# Mutating a minibinder against S-adenosylmethionine decarboxylase

The target was S-adenosylmethionine decarboxylase from Bacteroidota.

Target sequence: MSNIYKEGLHILATLKEVAMDKLSTYESFALLIQALITAHDLKDLGSVFHNFEGGGFTAVVCLSESHISIHTWPEYALLNMDIYLSNFSRVNDAVVEQLFAALQDYFGGVVHDLVKVKR

Starting binder: MKEEEREIIEILKKASAEFLKEVRENGNDNTDPIRDKLRELLKDFSIKELDVIFIKNSNGNFKILFVIIYDDGKPVLIEIDAKGKVEVKQ

In silico complex, binder last:
């Protein structure tokens, strides 16, 4: 029986040169992330989304298998994201990669400071 | 308007069927051409932005997500699966 902790894939990235309208408010992102969660059979345990006065948003999505976060900086045309899924009940490494790719497609821009780590 | 939404959905269904055929026959899952085509086809509708996201889930099932922002800023997500089933989320 597995008493050994199975490391999950954690992707951290900055997207730069992102269009301002994608960084300003969370509402369309929130629809997208919930659809992605459902499509990959993940379970949302609670999410917090907040639009800052003057533009920009922050989001944290708590999943039974860990979390996703986004923080946008319209002032710098960038956002920071992290995507982390555990590998306890199933292997989710491909799902982490697919979530990252979908968010890249949605936000556009250029990938910067990309880190992929097992933990 | 309900009639405008129905017309948008019919255009999306046709585009999604063509895209999925390309994925199945040629392995081409690049969404840029379908997104650009749809932006042109829908230019006279009250749509500010349209994005296309393609998903192949762990079971090998395909879904296409259309993220739409209307001119009034209201977002909608239209999901179409490999069988053409449509779900609207907002």
């Amino acid at each position: 029986m597995s008493n050994i902790y199975k490391e999950g894939l954690h992707i951290l990235a900055t997207l730069k040169e992102v269009a301002m309208d994608k960084l300003s408010t969370y509402e369309s992102f929130a629809l997208l992330i919930q659809a992605l969660i459902t499509a990959h059979d993940l379970k949302d345990l609670g999410s917090v989304f907040h639009n800052f006065e003057g533009g920009g948003f922050t989001a944290v999505v708590c999943l039974s298998e860990s979390h996703i976060s986004i923080h946008t900086w319209p002032e710098y045309a960038l956002l920071n994201m992290d995507i982390y899924l555990s590998n306890f009940s199933r292997v989710n490494d491909a799902v982490v990669e697919q979530l990252f790719a979908a968010l890249q497609d949605y936000f556009g821009g250029v990938v910067h400071d990309l880190v992929k780590v097992k933990r | 308007m309900k009639e405008e939404e129905r017309e948008i959905i019919e255009i999306l269904k046709k585009a999604s069927a063509e895209f999925l055929k390309e994925v199945r026959e040629n392995g081409n899952d690049n969404t840029d051409p379908i997104r650009d085509k749809l932006r042109e086809l829908l230019k006279d509708f009250s749509i500010k932005e349209l994005d296309v996201i393609f998903i192949k889930n762990s079971n090998g099932n395909f879904k296409i997500l259309f993220v739409i922002i209307y001119d009034d800023g209201k977002p909608v997500l239209i999901e179409i699966d490999a069988k053409g089933k449509v779900e609207v989320k907002q």

All structures and binding outcomes here were predicted by computation, and none came from an assay.

## Round 1: E49V+V76A+L77V

E49V+V76A+L77V was predicted to weaken binding greatly. The binder's Leu77 had rested against target Leu31, Leu32 and Ala35, a hydrophobic helical patch, while its Glu49 lay against the like-charged target Asp21. The variant docked differently, and none of the new residues held a steady contact. Any benefit from removing the charge repulsion was apparently outweighed.

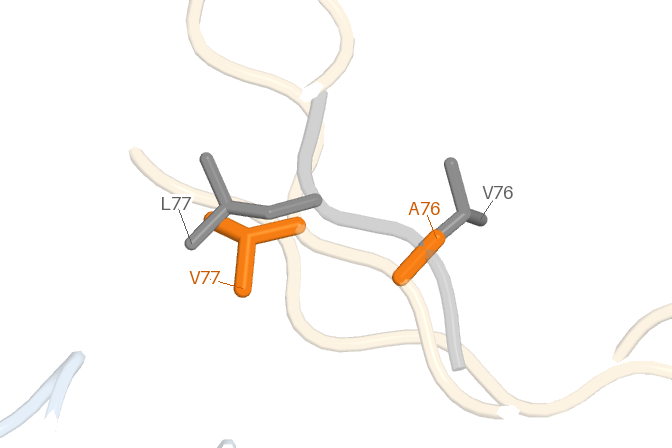
L77V and V76A, with the old binder overlaid on the new pose, old side chains gray and new ones orange; target residues, elsewhere blue, are too distant to appear. Throughout, dashed lines are the polar contacts of just the one model drawn; the discussion ignores those that don't recur across predictions.

## Round 2: E49V+V76A+K89Y

With E49V+V76A+K89Y, the starting design became far less likely to bind, by the model. Binder Val76 and Lys89 had only grazed the target, and the variant had no reliable placement from which to read new contacts. The mutations shared with round 1, E49V and V76A, came under suspicion, although the old contacts did not explain the loss.

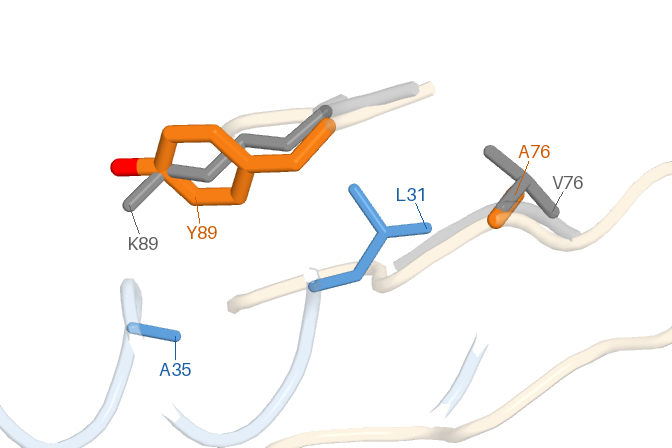
K89Y and V76A overlaid on the earlier pose, beside target Leu31 and Ala35.

## Round 3: I69E+K89Y

I69E+K89Y was expected to enhance affinity, and both mutations were carried forward. Where the binder's Lys89 had skimmed target Leu31 and Ala35, Tyr89 settled against Gln34 and Ala35. Binder Glu69 kept little of the isoleucine's contact with target Ser28, and binder Glu49 stopped packing against target Asp21. The broad aromatic ring plausibly supplied the gain, but it was not tested alone.

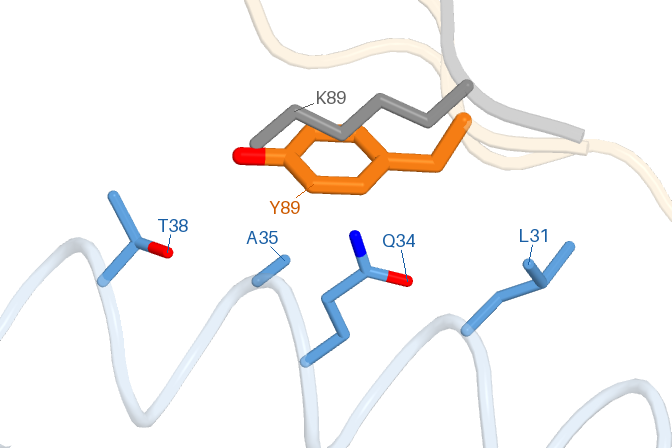
K89Y with target Leu31, Gln34, Ala35 and Thr38.

## Round 4: L77E+Y89K

Relative to the new best design so far, L77E+Y89K was expected to reduce affinity sharply. No dependable complex emerged. The mutations removed the binder's tyrosine from target Gln34 and Ala35 and put a carboxylate where its Leu77 had met target Leu31, Leu32 and Ala35. Burying charge among hydrophobic groups is costly, so either change could have contributed.

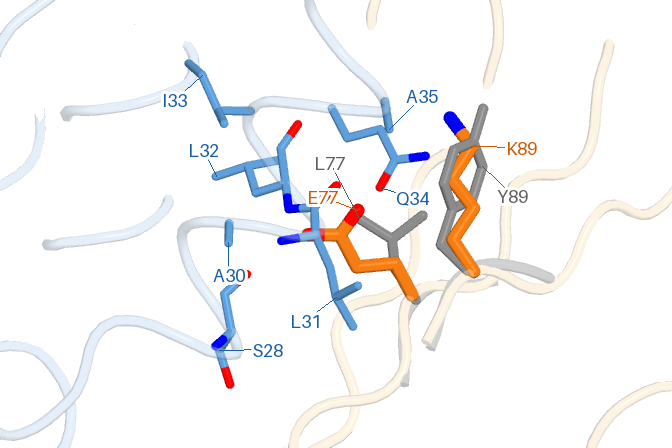
L77E and Y89K overlaid on the earlier pose, near target Leu31, Leu32, Gln34 and Ala35.

## Round 5: V76A+L77V

V76A+L77V left predicted binding about the same and was not kept. Binder Val77 still reached target Leu31 and Leu32 but lost Ala35, while binder Lys63 gained contact with target Ala39. Tolerance of this pair suggested that E49V had been the liability in the first two rounds, though the background now also carried I69E+K89Y.

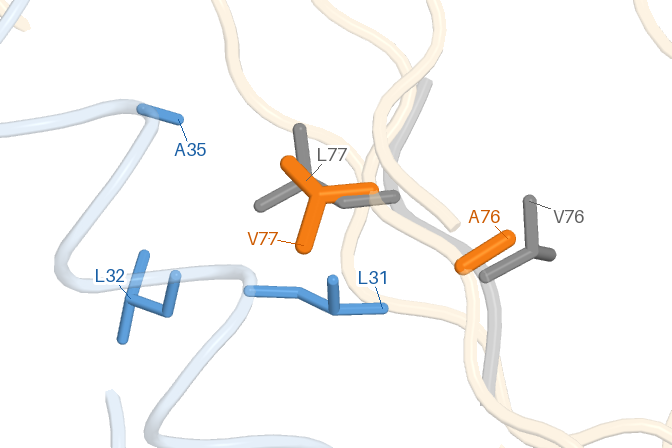
L77V and V76A with target Leu31, Leu32 and Ala35.

## Round 6: V52N+V76K+Q90Y

By the model, V52N+V76K+Q90Y made binding much less likely. The binder shifted, bringing its Asn52 and Phe54 onto target Leu32, while its positions 76 and 90 stayed peripheral. The salt bridge to target Lys22 passed from binder Asp51 to Glu49, and binder Ile53 left target Ala102. The new contacts seemed a poor exchange for the old arrangement.

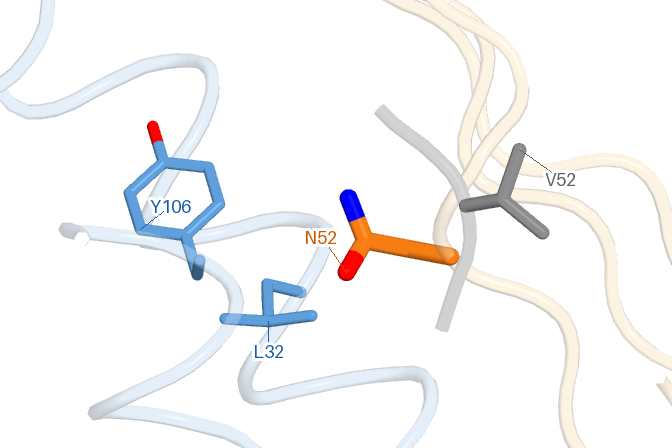
V52N with target Leu32 and Tyr106.

## Round 7: D51E+S58E+K63R

Expected affinity hardly moved with D51E+S58E+K63R, so the round 3 design stayed. The binder's longer Glu51 preserved the salt bridge to target Lys22 and added packing against Lys22 and Tyr106. Its Arg63 leaned on target Ala39, and its Glu58 made only glancing contact. Extra contacts did not by themselves make a better design.

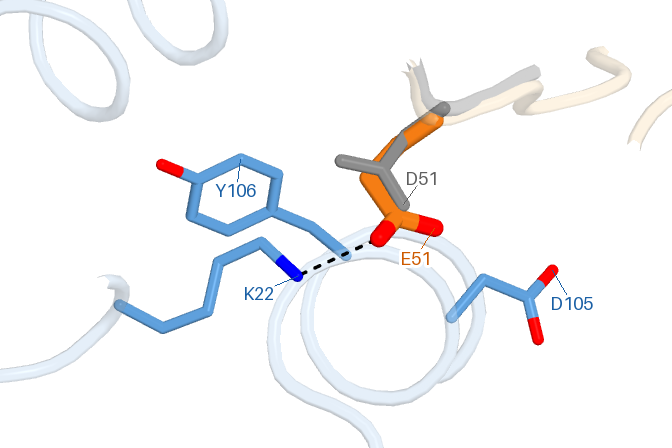
D51E with target Lys22, Asp105 and Tyr106.

## Round 8: D32R+L77V+K85N

D32R+L77V+K85N was predicted neither to strengthen nor to weaken binding appreciably, and was set aside. Binder positions 32 and 85 had no lasting target contact before or after. Its Val77 retained only target Leu31, again suggesting that a smaller hydrophobic residue sufficed there.

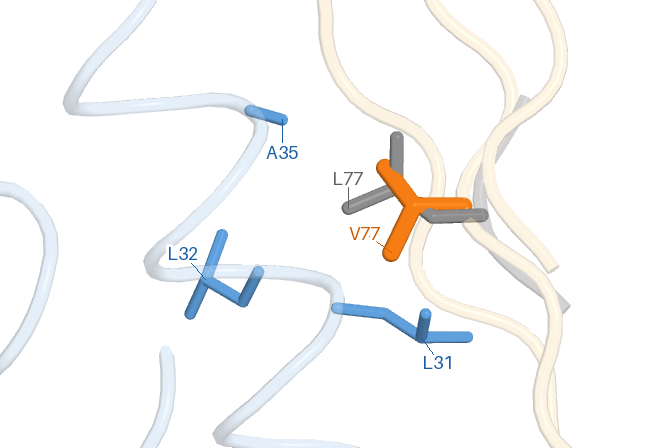
L77V beside target Leu31, Leu32 and Ala35.

## Round 9: S58A+F62P+L77V

S58A+F62P+L77V was predicted to strengthen binding and became the best design so far. In a binder loop, Ser58 had only brushed the target, whereas Ala58 sat against target Ala39. Hydrogen bonds appeared on either side, a backbone one from binder Asn57 to target Gln98 and another from binder Asn59 to target Asp41.

Binder Val77 again held only target Leu31. The binder's Pro62 made no stable contact, but proline restricts the backbone and may have helped position the loop. Since L77V had appeared in two neutral variants, the other two mutations were the likelier source of the gain.

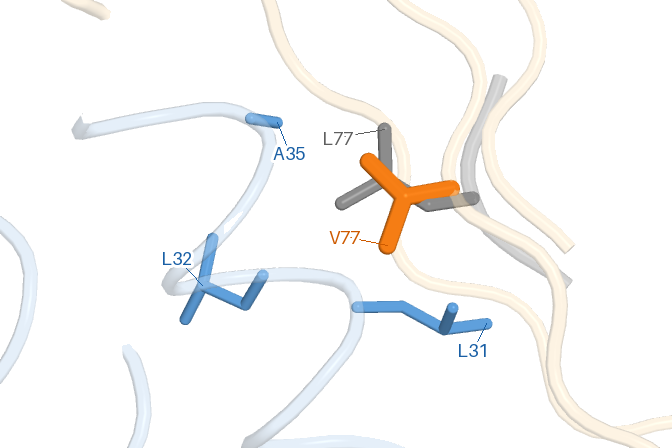
L77V shown with target Leu31, Leu32 and Ala35.

## Round 10: I53R+I55M+Y89T

A large reduction in affinity was expected from I53R+I55M+Y89T. Three packing residues changed together: binder Ile53 had met target Ala102, Asp105 and Tyr106, binder Ile55 had met target Leu36, and binder Tyr89 had covered target Leu31, Gln34 and Ala35. The variant could not be placed with confidence. Arginine might have paired with Asp105, but lost hydrophobic packing probably mattered more.

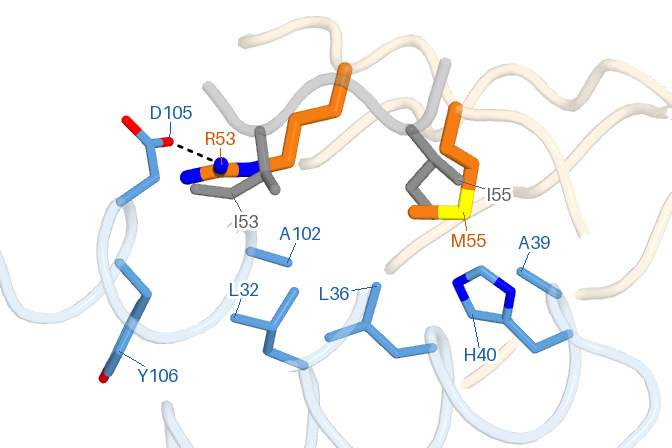
I53R and I55M with target Leu32, Leu36, Ala102, Asp105 and Tyr106.

## Round 11: T31H+D51P+I55D

The T31H+D51P+I55D variant was about as likely to bind as the round 9 design, by the model, and was not adopted. Binder Asp55 stayed against target Leu36 and hydrogen-bonded to His40, which may have offset the cost of its charge. Binder Pro51 traded the salt bridge for packing against target Lys22 and Tyr106, and binder His31 gained a hydrogen bond to target Asp105. Gains and losses may have cancelled.

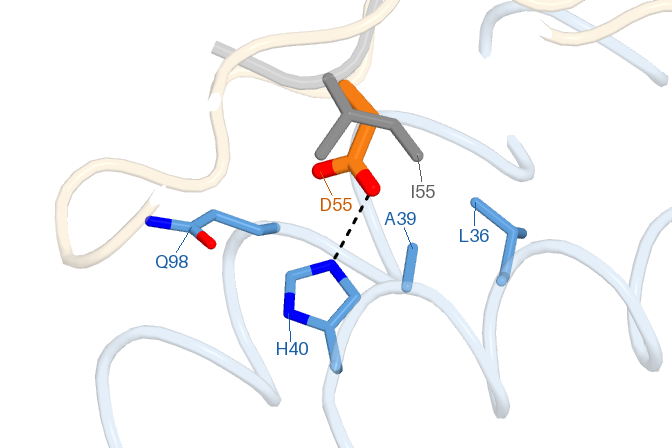
I55D with target Leu36, Ala39, His40 and Gln98.

## Round 12: K56L+L65K

K56L+L65K was predicted to weaken binding severely. No convincing docking was found. Binder Lys56 had scarcely reached target Gln98, whereas binder Leu65 had lain against target Ala35 and Leu36. A charged lysine on that nonpolar surface was the more probable cause.

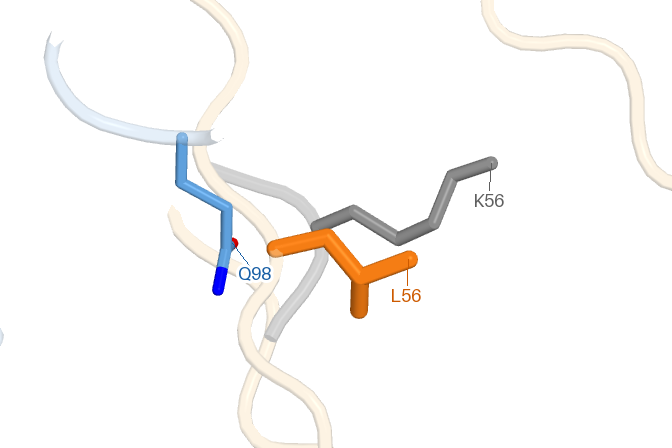
K56L overlaid on the earlier pose, near target Gln98.

## Round 13: I53K+K63M+L65V

I53K+K63M+L65V left the design far less likely to bind, by the model. The binding mode became uncertain. Binder Lys63 had been marginal, so the likelier problems were the charge replacing its Ile53 near target Ala102 and Tyr106, and the shorter reach of its Val65 toward target Ala35 and Leu36.

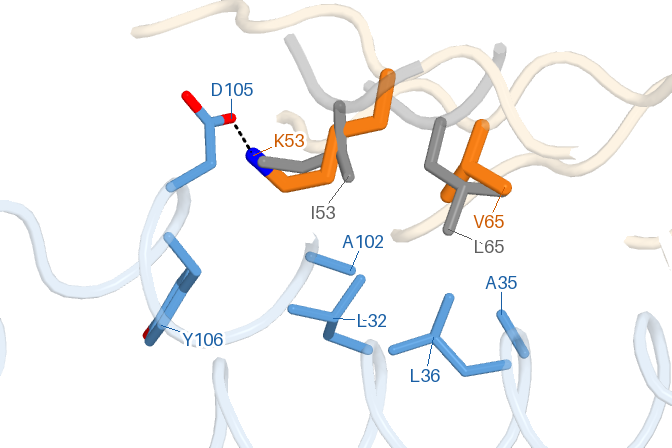
I53K and L65V with target Leu32, Ala35, Leu36, Ala102 and Tyr106.

## Round 14: L65K+E79K

L65K+E79K was expected to reduce affinity greatly. Binder Glu79 had only skirted target Ala35 and Ala39, and the variant again lacked a trustworthy placement. A second loss with L65K, beside a different partner, supported the inference that target Ala35 and Leu36 needed a nonpolar neighbor.

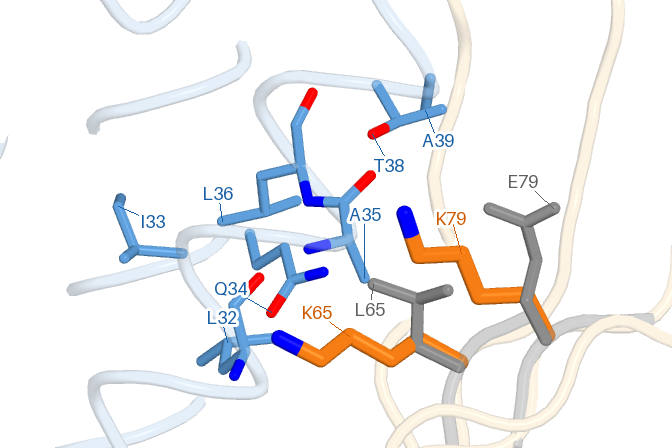
L65K and E79K overlaid on the earlier pose, near target Ala35, Leu36 and Ala39.

## Round 15: I53Y+L65R+E79N

Much weaker binding was predicted for I53Y+L65R+E79N. With no reliable complex, only the old contacts offered clues. Binder Arg65 again brought charge toward target Ala35 and Leu36, and binder Tyr53 may have been too bulky for the isoleucine's place beside target Ala102 and Tyr106.

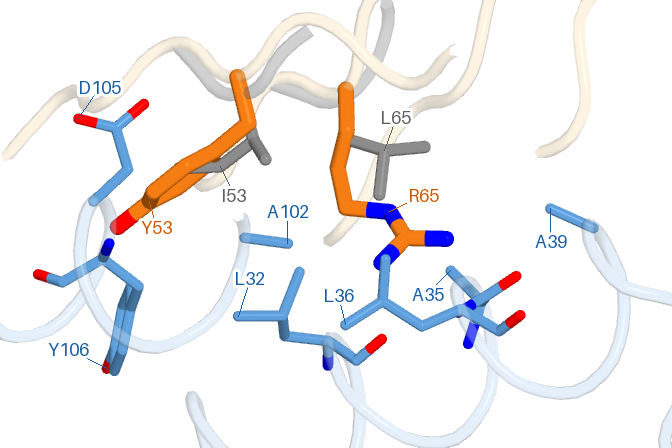
I53Y and L65R overlaid on the earlier pose, near target Ala35, Leu36, Ala102 and Tyr106.

## Round 16: E4K+K56H+K63L

Added to the round 9 design, E4K+K56H+K63L was expected to enhance affinity and was kept. Binder Leu63 packed against target Ala39, a small nonpolar residue that the lysine had hardly reached. The binder's His56 stayed peripheral, and its Lys4 had no steady target contact.

The neighbors also adjusted. Binder Ala58 exchanged its packing against target Ala39 for a backbone-to-backbone hydrogen bond, and binder Asn57 gave up its bond to target Gln98 to rest on Ala39. Binder Ile53 gained target Leu32 and lost Asp105. A better fit around Ala39 was a reasonable explanation, though no mutation was isolated.

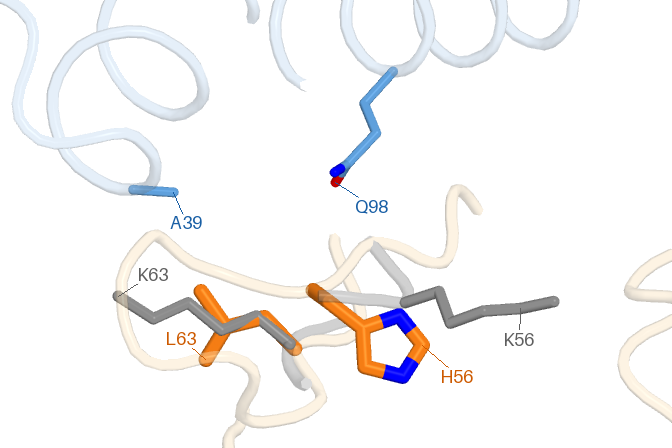
K56H and K63L with target Ala39 and Gln98.

## The resulting design and its lessons

The round 16 design was the best overall, carrying E4K+K56H+S58A+F62P+K63L+I69E+L77V+K89Y. It was predicted to bind far more strongly than the start, with a confidently modelled interface.

Final binder: MKEKEREIIEILKKASAEFLKEVRENGNDNTDPIRDKLRELLKDFSIKELDVIFIHNANGNPLILFVIEYDDGKPVVIEIDAKGKVEVYQ

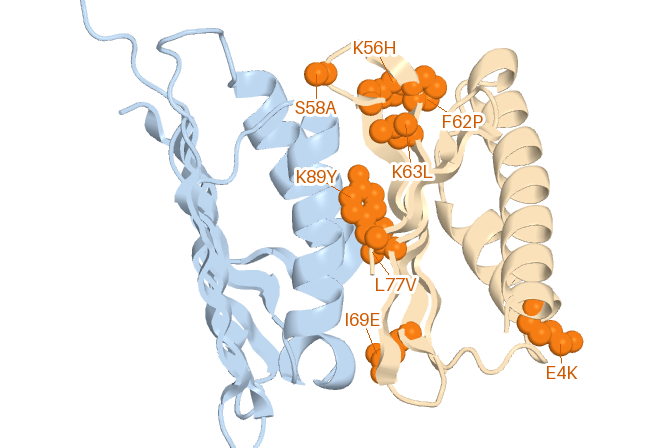
The final complex, with the target pale blue, the binder pale orange and the side chains that differ from the start as orange spheres.

The predictions favored a largely hydrophobic sheet laid across the target's helices. At its center, binder Ile53 met target Leu32, Ala102 and Tyr106, and binder Leu65 met target Ala35 and Leu36. The binder's Val67 and Pro75 also packed but were never varied. Its position 77 accepted leucine or valine against target Leu31 once I69E+K89Y was present.

At the edges, the favored binders had aromatic Tyr89 over target Leu31, Gln34 and Ala35, and nonpolar Leu63 and small Ala58 by target Ala39, each introduced alongside other mutations. Binder Ile55 on target Leu36 and the salt bridge from binder Asp51 to target Lys22 remained, but seemed replaceable when other contacts compensated.

The predictions disfavored every combination that put charge at binder positions 53, 65 or 77, as well as those containing E49V or V52N. Overall, they favored keeping the center aliphatic while adding packing and hydrogen bonds around its rim.